# Reading the interface between a minibinder and a CMD domain protein

A tyrosine sits in the middle of the binding site on this bacterial CMD domain protein, offering its aromatic ring on a helical surface of mixed hydrophobic and charged residues. A 63-residue minibinder lays its second and third helices across that surface.

Target sequence: MDNIFKSIVVEASGISANHPLAAVLAGRGAVMQLTQASHDAALKPEPPGGLSHGERAALACRMARLNDEAALAKHYEAMIPEGSEPLFMADPLFIGGDDNRAKAILRHTDLVTTNPKQASEGDVSALRSAGILEPDIVRLSELIAFVGYQVRVVKGLKLMAKAT

Starting binder sequence: SQLEKFEKKGENIEKKGPITPEQVSQLKEEVYEYVEKNFKKFSPQEFLDFVELFLKYLMKILQ

Predicted structure:
Amino acid sequence: MDNIFKSIVVEASGISANHPLAAVLAGRGAVMQLTQASHDAALKPEPPGGLSHGERAALACRMARLNDEAALAKHYEAMIPEGSEPLFMADPLFIGGDDNRAKAILRHTDLVTTNPKQASEGDVSALRSAGILEPDIVRLSELIAFVGYQVRVVKGLKLMAKAT
Amino acid sequence: SQLEKFEKKGENIEKKGPITPEQVSQLKEEVYEYVEKNFKKFSPQEFLDFVELFLKYLMKILQ
Repeated sequence: MDNIFKSIVVEASGISANHPLAAVLAGRGAVMQLTQASHDAALKPEPPGGLSHGERAALACRMARLNDEAALAKHYEAMIPEGSEPLFMADPLFIGGDDNRAKAILRHTDLVTTNPKQASEGDVSALRSAGILEPDIVRLSELIAFVGYQVRVVKGLKLMAKAT
Repeated sequence: SQLEKFEKKGENIEKKGPITPEQVSQLKEEVYEYVEKNFKKFSPQEFLDFVELFLKYLMKILQ
């Protein structure tokens, strides 16, 4: 519907309107629109449940930084309310301080982001032990799945752009 | 085709119940590994076909 070059994944991939891939992307606008709709569902659900919109943005920024996707990280950093508590979660060097909930969320996010094949049922049990309720475990898992997808689309578009 | 193989894999997962975020993430890793190893063999249209397939499952877990 809108200009596909406003798509976050297209912008983050650095694909200019002059690149041959641009015409291919323009022909697949439905894919780009569904990607953007998925972004909104993952980052801005209503109601957010026990994982606030600010926390979702901060965790997405963190995940983008862990994947070396600076443009995505900048996008998500801008979505974090200034001076808000979740802002600390965006920094991959912050591991939760004295906050048991933050420690568990950040540990799980980092594990699934950097080593998804190693993630196990035991890792989910650690979230429960920190007092995170099942609906919020699901919400966290959905966010991680979306951002993981988005990073892979960006990396794939970069590969396709180099190959064409 | 490899796209058809991933399509069948997703269908088989769904026969056992609603697809979970963990299963979506695992399928994503399999697709991305194939793309990364084989990107020179793909047209850009084929890459976007893989993306569209995966979006189907992603939308199911997000809604």

All structures and outcomes here are computed predictions, plausible but not confirmed by measurement. Each mutant is made from the best design so far and compared with it.

## 1. P21R

Binder Pro21, in helix 2, rests against target Ser141 and Glu142. How would you characterise the impact of P21R on the bound state?

The bound state is predicted to be greatly destabilised, so proline stays. The mutant cannot be placed reliably on the target, leaving its contacts unknown. A long, charged arginine may not fit where the compact proline sits.

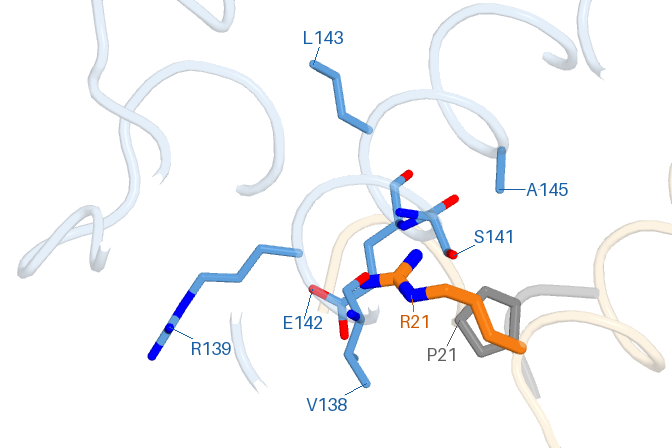
P21R is overlaid on the earlier design's pose near target Ser141 and Glu142, with the old side chain gray, the new one orange and target residues blue. Here and below, any dashes link polar atoms that lie close in one sampled model; some don't hold up in repeat predictions, and the text doesn't count them.

## 2. F39E/L58G

Binder Phe39 lies against target Leu159, Met160 and Ala163, while binder Leu58 meets target Ala145, Phe146 and Tyr149. Does F39E/L58G retain less affinity than the best design so far?

Yes, it is predicted to retain far less, and it is set aside. No dependable bound arrangement emerges. Placing a charge beside hydrophobic residues could be costly, as could putting flexible glycine in a helix, but this mutant cannot separate the effects.

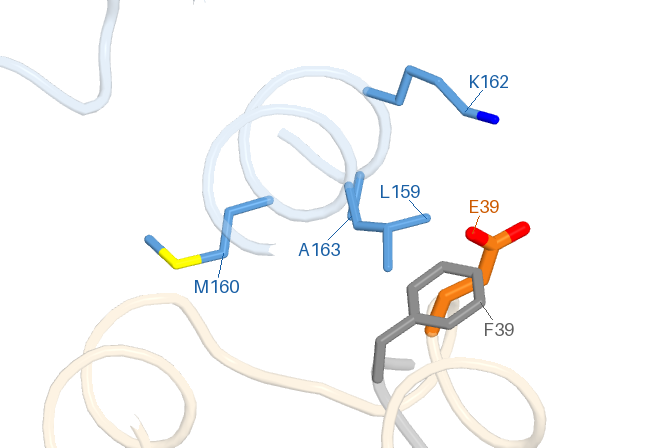
F39E is shown with target Leu159, Met160 and Ala163.

## 3. E52D/L55M

In helix 3, binder Glu52 forms a salt bridge with target Arg28 and touches target Val31. Binder Leu55 contacts target Val31, Leu34 and Tyr149. Can you tell whether E52D/L55M improves or worsens binding?

It looks neutral in the prediction, and neither substitution is kept. Aspartate preserves the salt bridge but loses target Val31, while methionine keeps leucine's partners and adds target Thr35. Elsewhere, helix 2 gains contacts and the end of helix 3 loses some. Preserving charge at one position and hydrophobicity at the other probably explains the tolerance.

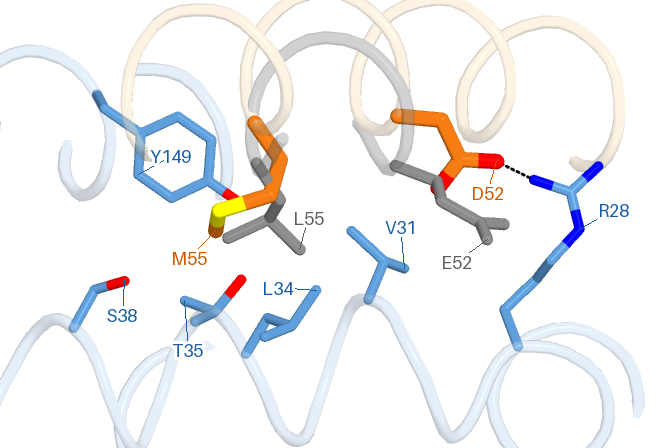
E52D and L55M are shown with target Arg28, Val31, Leu34, Thr35 and Tyr149.

## 4. L58M

Binder Leu58, in helix 3, fits against target Ala145, Phe146 and Tyr149. Is L58M predicted to strengthen or weaken binding?

It is predicted to weaken binding sharply, so leucine remains. Methionine reaches the same residues, but hydrogen bonds from binder Glu22 to target Ser141 and from binder Gln45 to target Arg28 disappear, as does a close approach of like charges. The longer, unbranched side chain may shift how the whole binder sits.

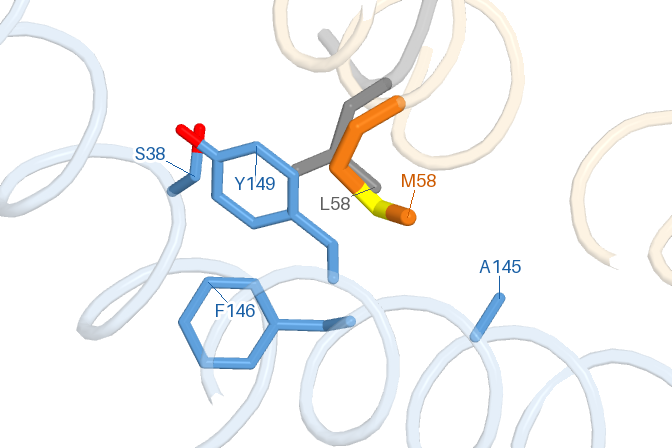
L58M is shown with target Ala145, Phe146 and Tyr149.

## 5. E52A

Binder Glu52 pairs its charge with target Arg28 and leans on target Val31. Would E52A be considered an affinity-maturing change?

No, predicted affinity stays about flat, and the mutant is not adopted. Alanine gives up the salt bridge and only grazes target Val31, while binder Gln45 and Met59 also lose contacts. The bridge may be dispensable because binder Asp49 also pairs with target Arg28.

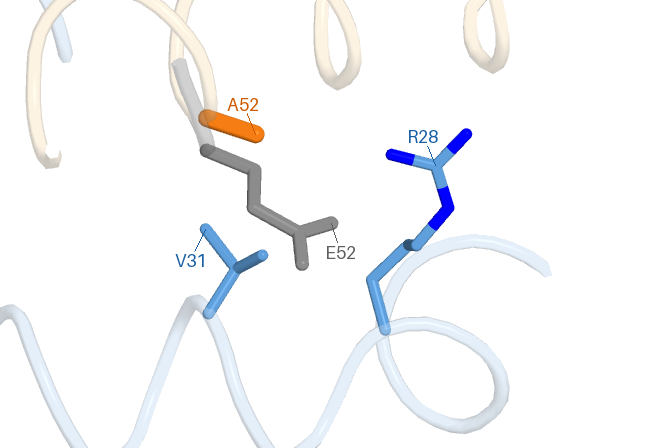
E52A is shown with target Arg28 and Val31.

## 6. F39N

The ring of binder Phe39, in helix 2, covers target Leu159, Met160 and Ala163. What impact does F39N have on the bound state?

Its modelled stability is essentially unaltered, and phenylalanine stays. Asparagine makes only a glancing contact with target Met160, so the ring's packing seems to contribute little. This casts suspicion on L58G in mutant 2, although neutral asparagine does not reveal what charged glutamate would do alone.

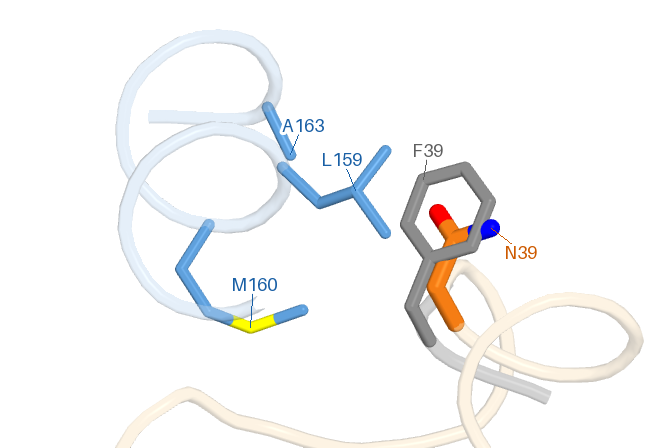
F39N is shown with target Leu159, Met160 and Ala163.

## 7. E29A

Binder Glu29, in helix 2, touches target Pro116 and forms a salt bridge with target Arg152. Does E29A retain less affinity than the best design so far?

Yes, it is expected to retain less, and it is dropped. Alanine still touches target Pro116 but cannot form the bridge, and binder Met59 and Leu62 lose contacts too. Removing a negative charge near target Arg152 and Lys117 plausibly accounts for the cost.

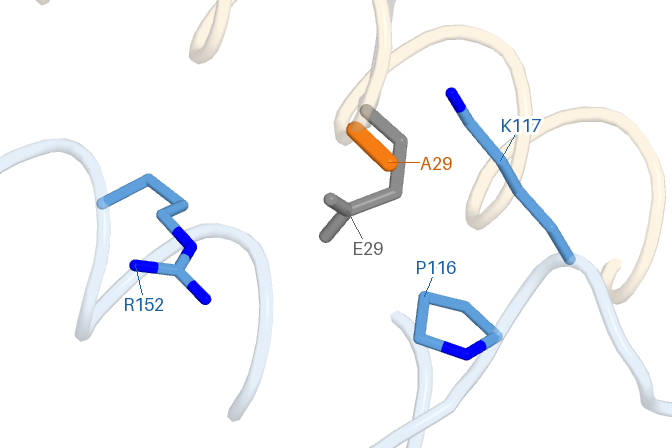
E29A is shown with target Pro116, Lys117 and Arg152.

## 8. E22Y/Y32R

Along helix 2, binder Glu22 hydrogen-bonds to target Ser141, and binder Tyr32 lies against target Arg152 and Lys155. Does E22Y/Y32R improve or worsen binding?

It worsens predicted binding greatly, and both substitutions are discarded. The mutant's position on the target is too uncertain to assign contacts. The new arginine may be repelled by the target's positive residues, or the new tyrosine may be too bulky, but neither is tested alone.

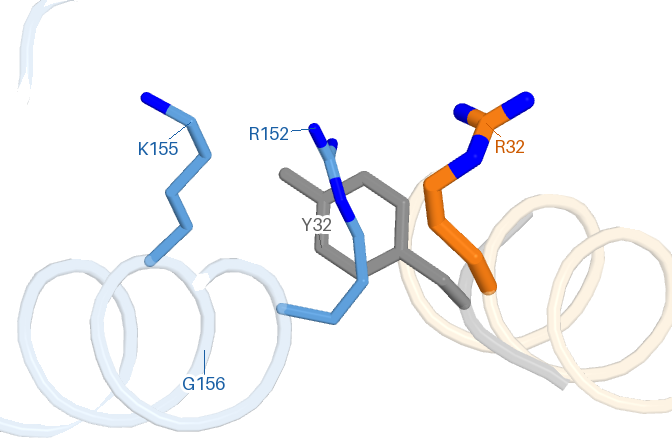
Y32R is shown with target Arg152, Lys155 and Gly156.

## 9. F47L

Binder Phe47, in helix 3, nestles against target Gly156, Leu157 and Met160. Is F47L predicted to strengthen or weaken binding?

It is predicted to weaken binding severely, so the ring stays. Leucine keeps target Leu157 and Met160 but no longer reaches target Gly156, and contacts shift elsewhere. Glycine leaves a hollow on a helix surface, which a flat ring probably fills better than leucine can.

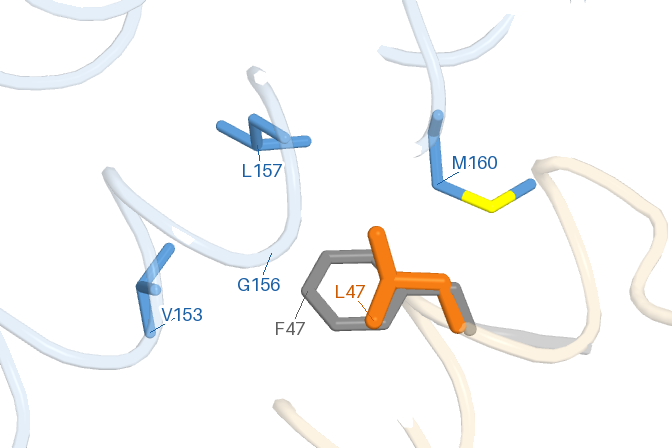
F47L is shown with target Gly156, Leu157 and Met160.

## 10. F42A

Binder Phe42 sits in the loop between helices 2 and 3 and only brushes target Met160. How would you characterise the impact of F42A on the bound state?

The modelled bound state is strongly destabilised, and alanine is rejected. It brushes the same methionine, so target contacts do not explain the result. Hydrophobic bulk here may support the binder's own fold and hold its helices in position.

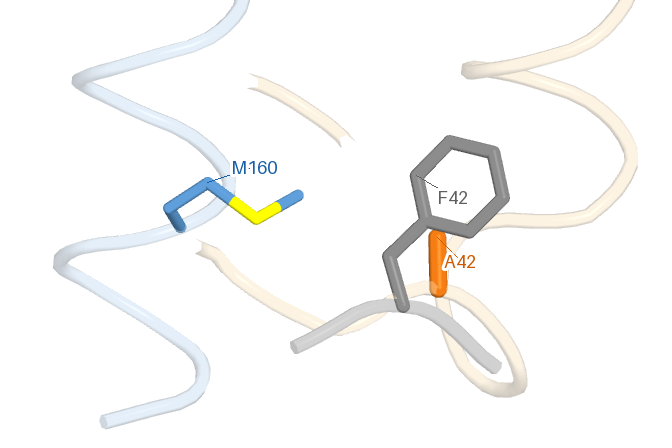
F42A is shown with target Met160.

## 11. F42I

The same loop residue, binder Phe42, has just its marginal contact with target Met160. Does F42I retain less affinity than the best design so far?

No, it is predicted to hold more, and F42I is carried forward. Isoleucine also scarcely reaches target Met160, and binder Phe39 loses its contact with that residue, so the interface offers no clear explanation. A branched side chain may fit the loop better while supplying bulk that alanine lacks.

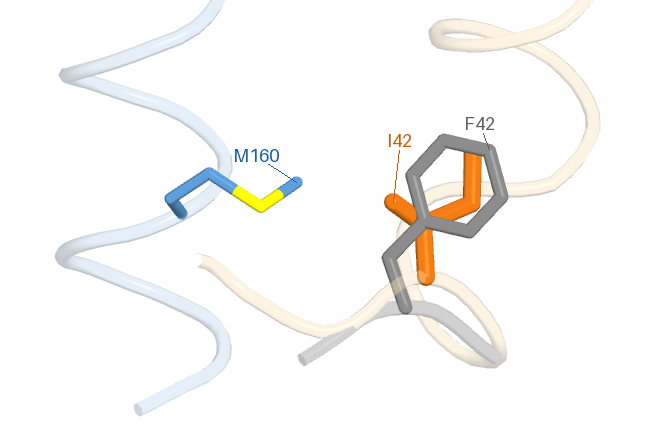
F42I is shown with target Met160.

## 12. E29D

In the design now carrying F42I, binder Glu29 still meets target Pro116 and bridges to target Arg152. Can you tell whether E29D improves or worsens binding?

The computed effect looks neutral, and glutamate is retained. The shorter aspartate touches target Pro116 but loses the salt bridge. Since alanine fares worse, a negative charge in this neighbourhood may matter more than direct pairing.

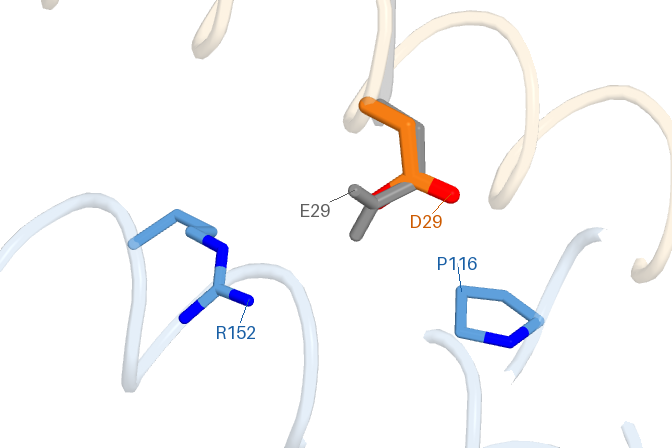
E29D is shown with target Pro116 and Arg152.

## 13. P21A/S43N

Binder Pro21 contacts target Ser141 and Glu142, while binder Ser43, in the loop, skims target Met160. Is P21A/S43N predicted to strengthen or weaken binding?

Predicted binding stays about the same, and the pair is not kept. Both new residues preserve their predecessors' contacts, although binder Phe39 loses target Ala163. Set beside P21R, this suggests that position 21 needs a small side chain more than proline specifically.

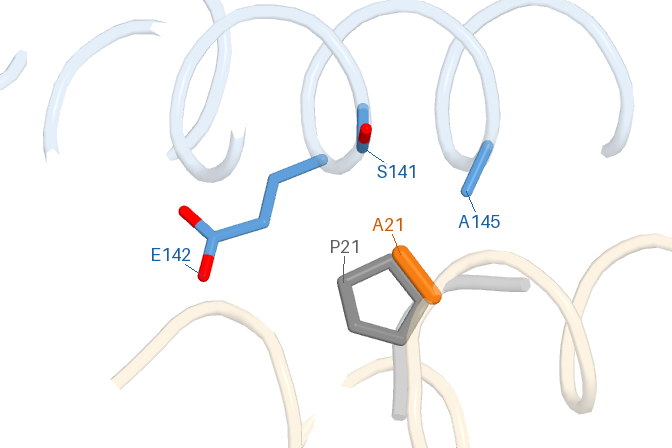
P21A is shown with target Ser141, Glu142 and Ala145.

## 14. E33N

Binder Glu33, in helix 2, forms a salt bridge with target Lys117. Would E33N count as an affinity-maturing change?

No, computed affinity is roughly level, so glutamate stays. Asparagine finds no lasting partner. Binder Tyr32 and Glu36 gain contact with target Leu159, while binder Leu62 loses target Ala42. The gains may offset the losses, or competition from water may leave the bridge worth little.

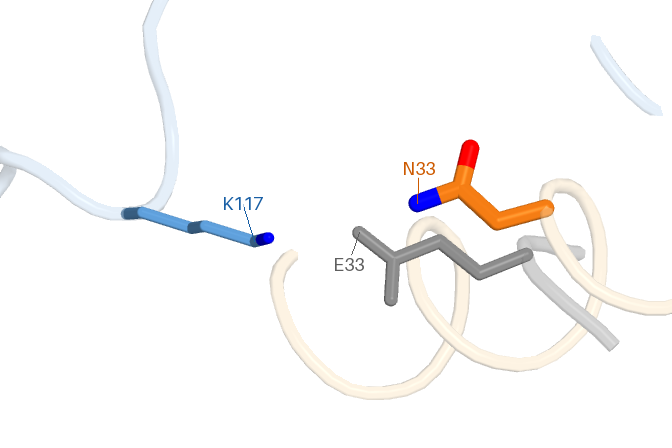
E33N is shown with target Lys117.

## 15. P44L

Binder Pro44, at the start of helix 3, rests on target Leu21 and Val24. Would P44L be considered an affinity-maturing change?

No, predicted affinity hardly moves, and proline remains. Leucine keeps both partners and adds target Leu25 and Met160, but binder Leu48 loses its own contact with target Leu25. The larger side chain seems to redistribute packing without improving it.

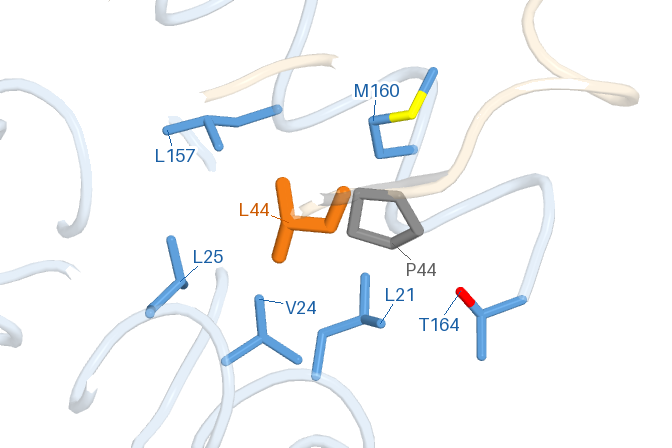
P44L is shown with target Leu21, Val24, Leu25 and Met160.

## 16. F54I

Binder Phe54, in helix 3, meets the ring of target Tyr149. How would you characterise the impact of F54I on the bound state?

The bound state is predicted to be greatly stabilised, and F54I joins F42I in the best design so far. Isoleucine keeps the tyrosine contact. Binder Glu29 now reaches target Lys117, and binder Tyr32 and Glu36 reach target Leu159, while binder Val51 loses target Val31. The smaller side chain may let helix 2 settle more snugly, though the same contacts with target Leu159 bring no net benefit in mutant 14.

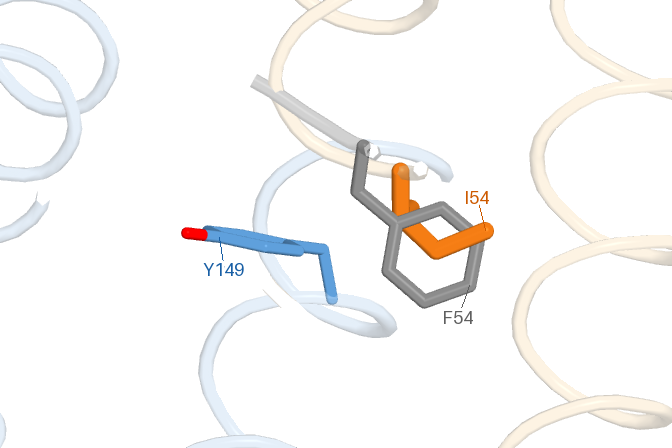
F54I is shown with target Tyr149.

## 17. E22L/L58V

Binder Glu22 now touches target Val124 and hydrogen-bonds to target Ser141. Binder Leu58 lies against target Ala145, Phe146 and Tyr149. Does E22L/L58V retain less affinity than the best design so far?

No, it is predicted to hold more, and both substitutions are kept. Binder Leu22 settles against target Val112, Ala119 and Ser120, while binder Val58 keeps both aromatic partners. Binder Val24 takes over the contact with target Ala145, binder Gln26 hydrogen-bonds to the backbone of target Pro116, and binder Leu62 loses target Glu142. New hydrophobic packing and a closer approach of helix 2 may both help, but neither substitution can be credited alone.

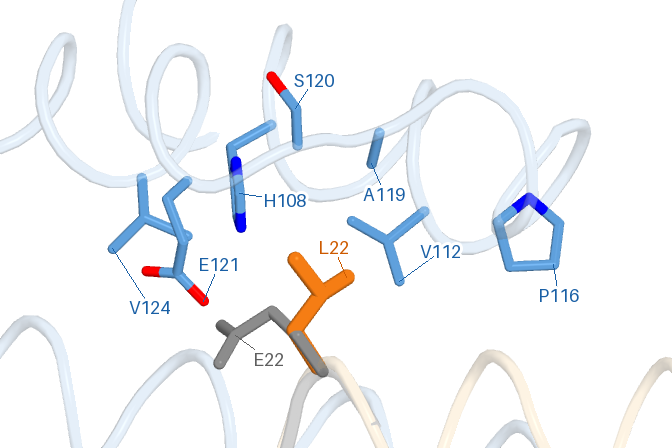
E22L is shown with target Val112, Ala119, Ser120 and Val124.

## What the target wants from a binder

The best design overall carries E22L/F42I/F54I/L58V. It is predicted to bind far better than the start, with a confidently modelled interface.

Final binder sequence: SQLEKFEKKGENIEKKGPITPLQVSQLKEEVYEYVEKNFKKISPQEFLDFVELILKYVMKILQ

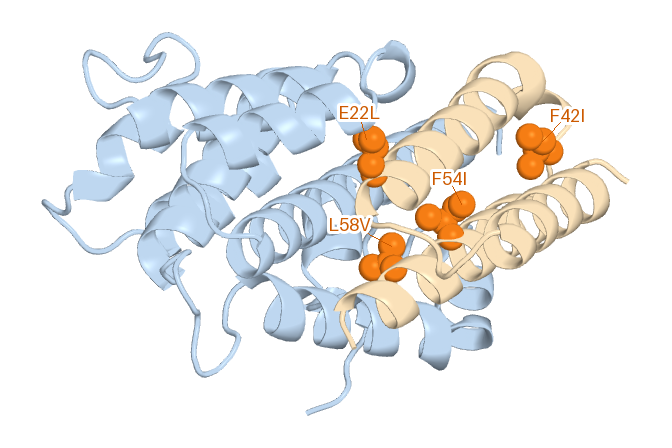
The final complex is shown with the target pale blue, the binder pale orange and the side chains of E22L/F42I/F54I/L58V as orange spheres.

The predictions favor branched aliphatic side chains around target Tyr149, supplied by binder Val51, Ile54, Leu55 and Val58, and an aromatic ring at binder position 47 over target Gly156. They also favor isoleucine at binder position 42, probably for internal support, and binder Leu22 near target Val112, at least in combination with binder Val58.

Charge appears to matter selectively. An acidic side chain is favored at binder position 29, near target Arg152, whereas the salt bridges of binder Glu33 and Glu52 can each be lost at little predicted cost. Binder positions 39 and 44 also tolerate the single substitutions tried.

On the binder, the predictions argue against arginine in place of a small residue at 21, alanine at 29 or 42, leucine at 47 and methionine at 58, as well as the pairs F39E/L58G and E22Y/Y32R. At the hydrophobic centre of this site, they favor choosing side chains by shape, since residues that touch the same partners can fare very differently.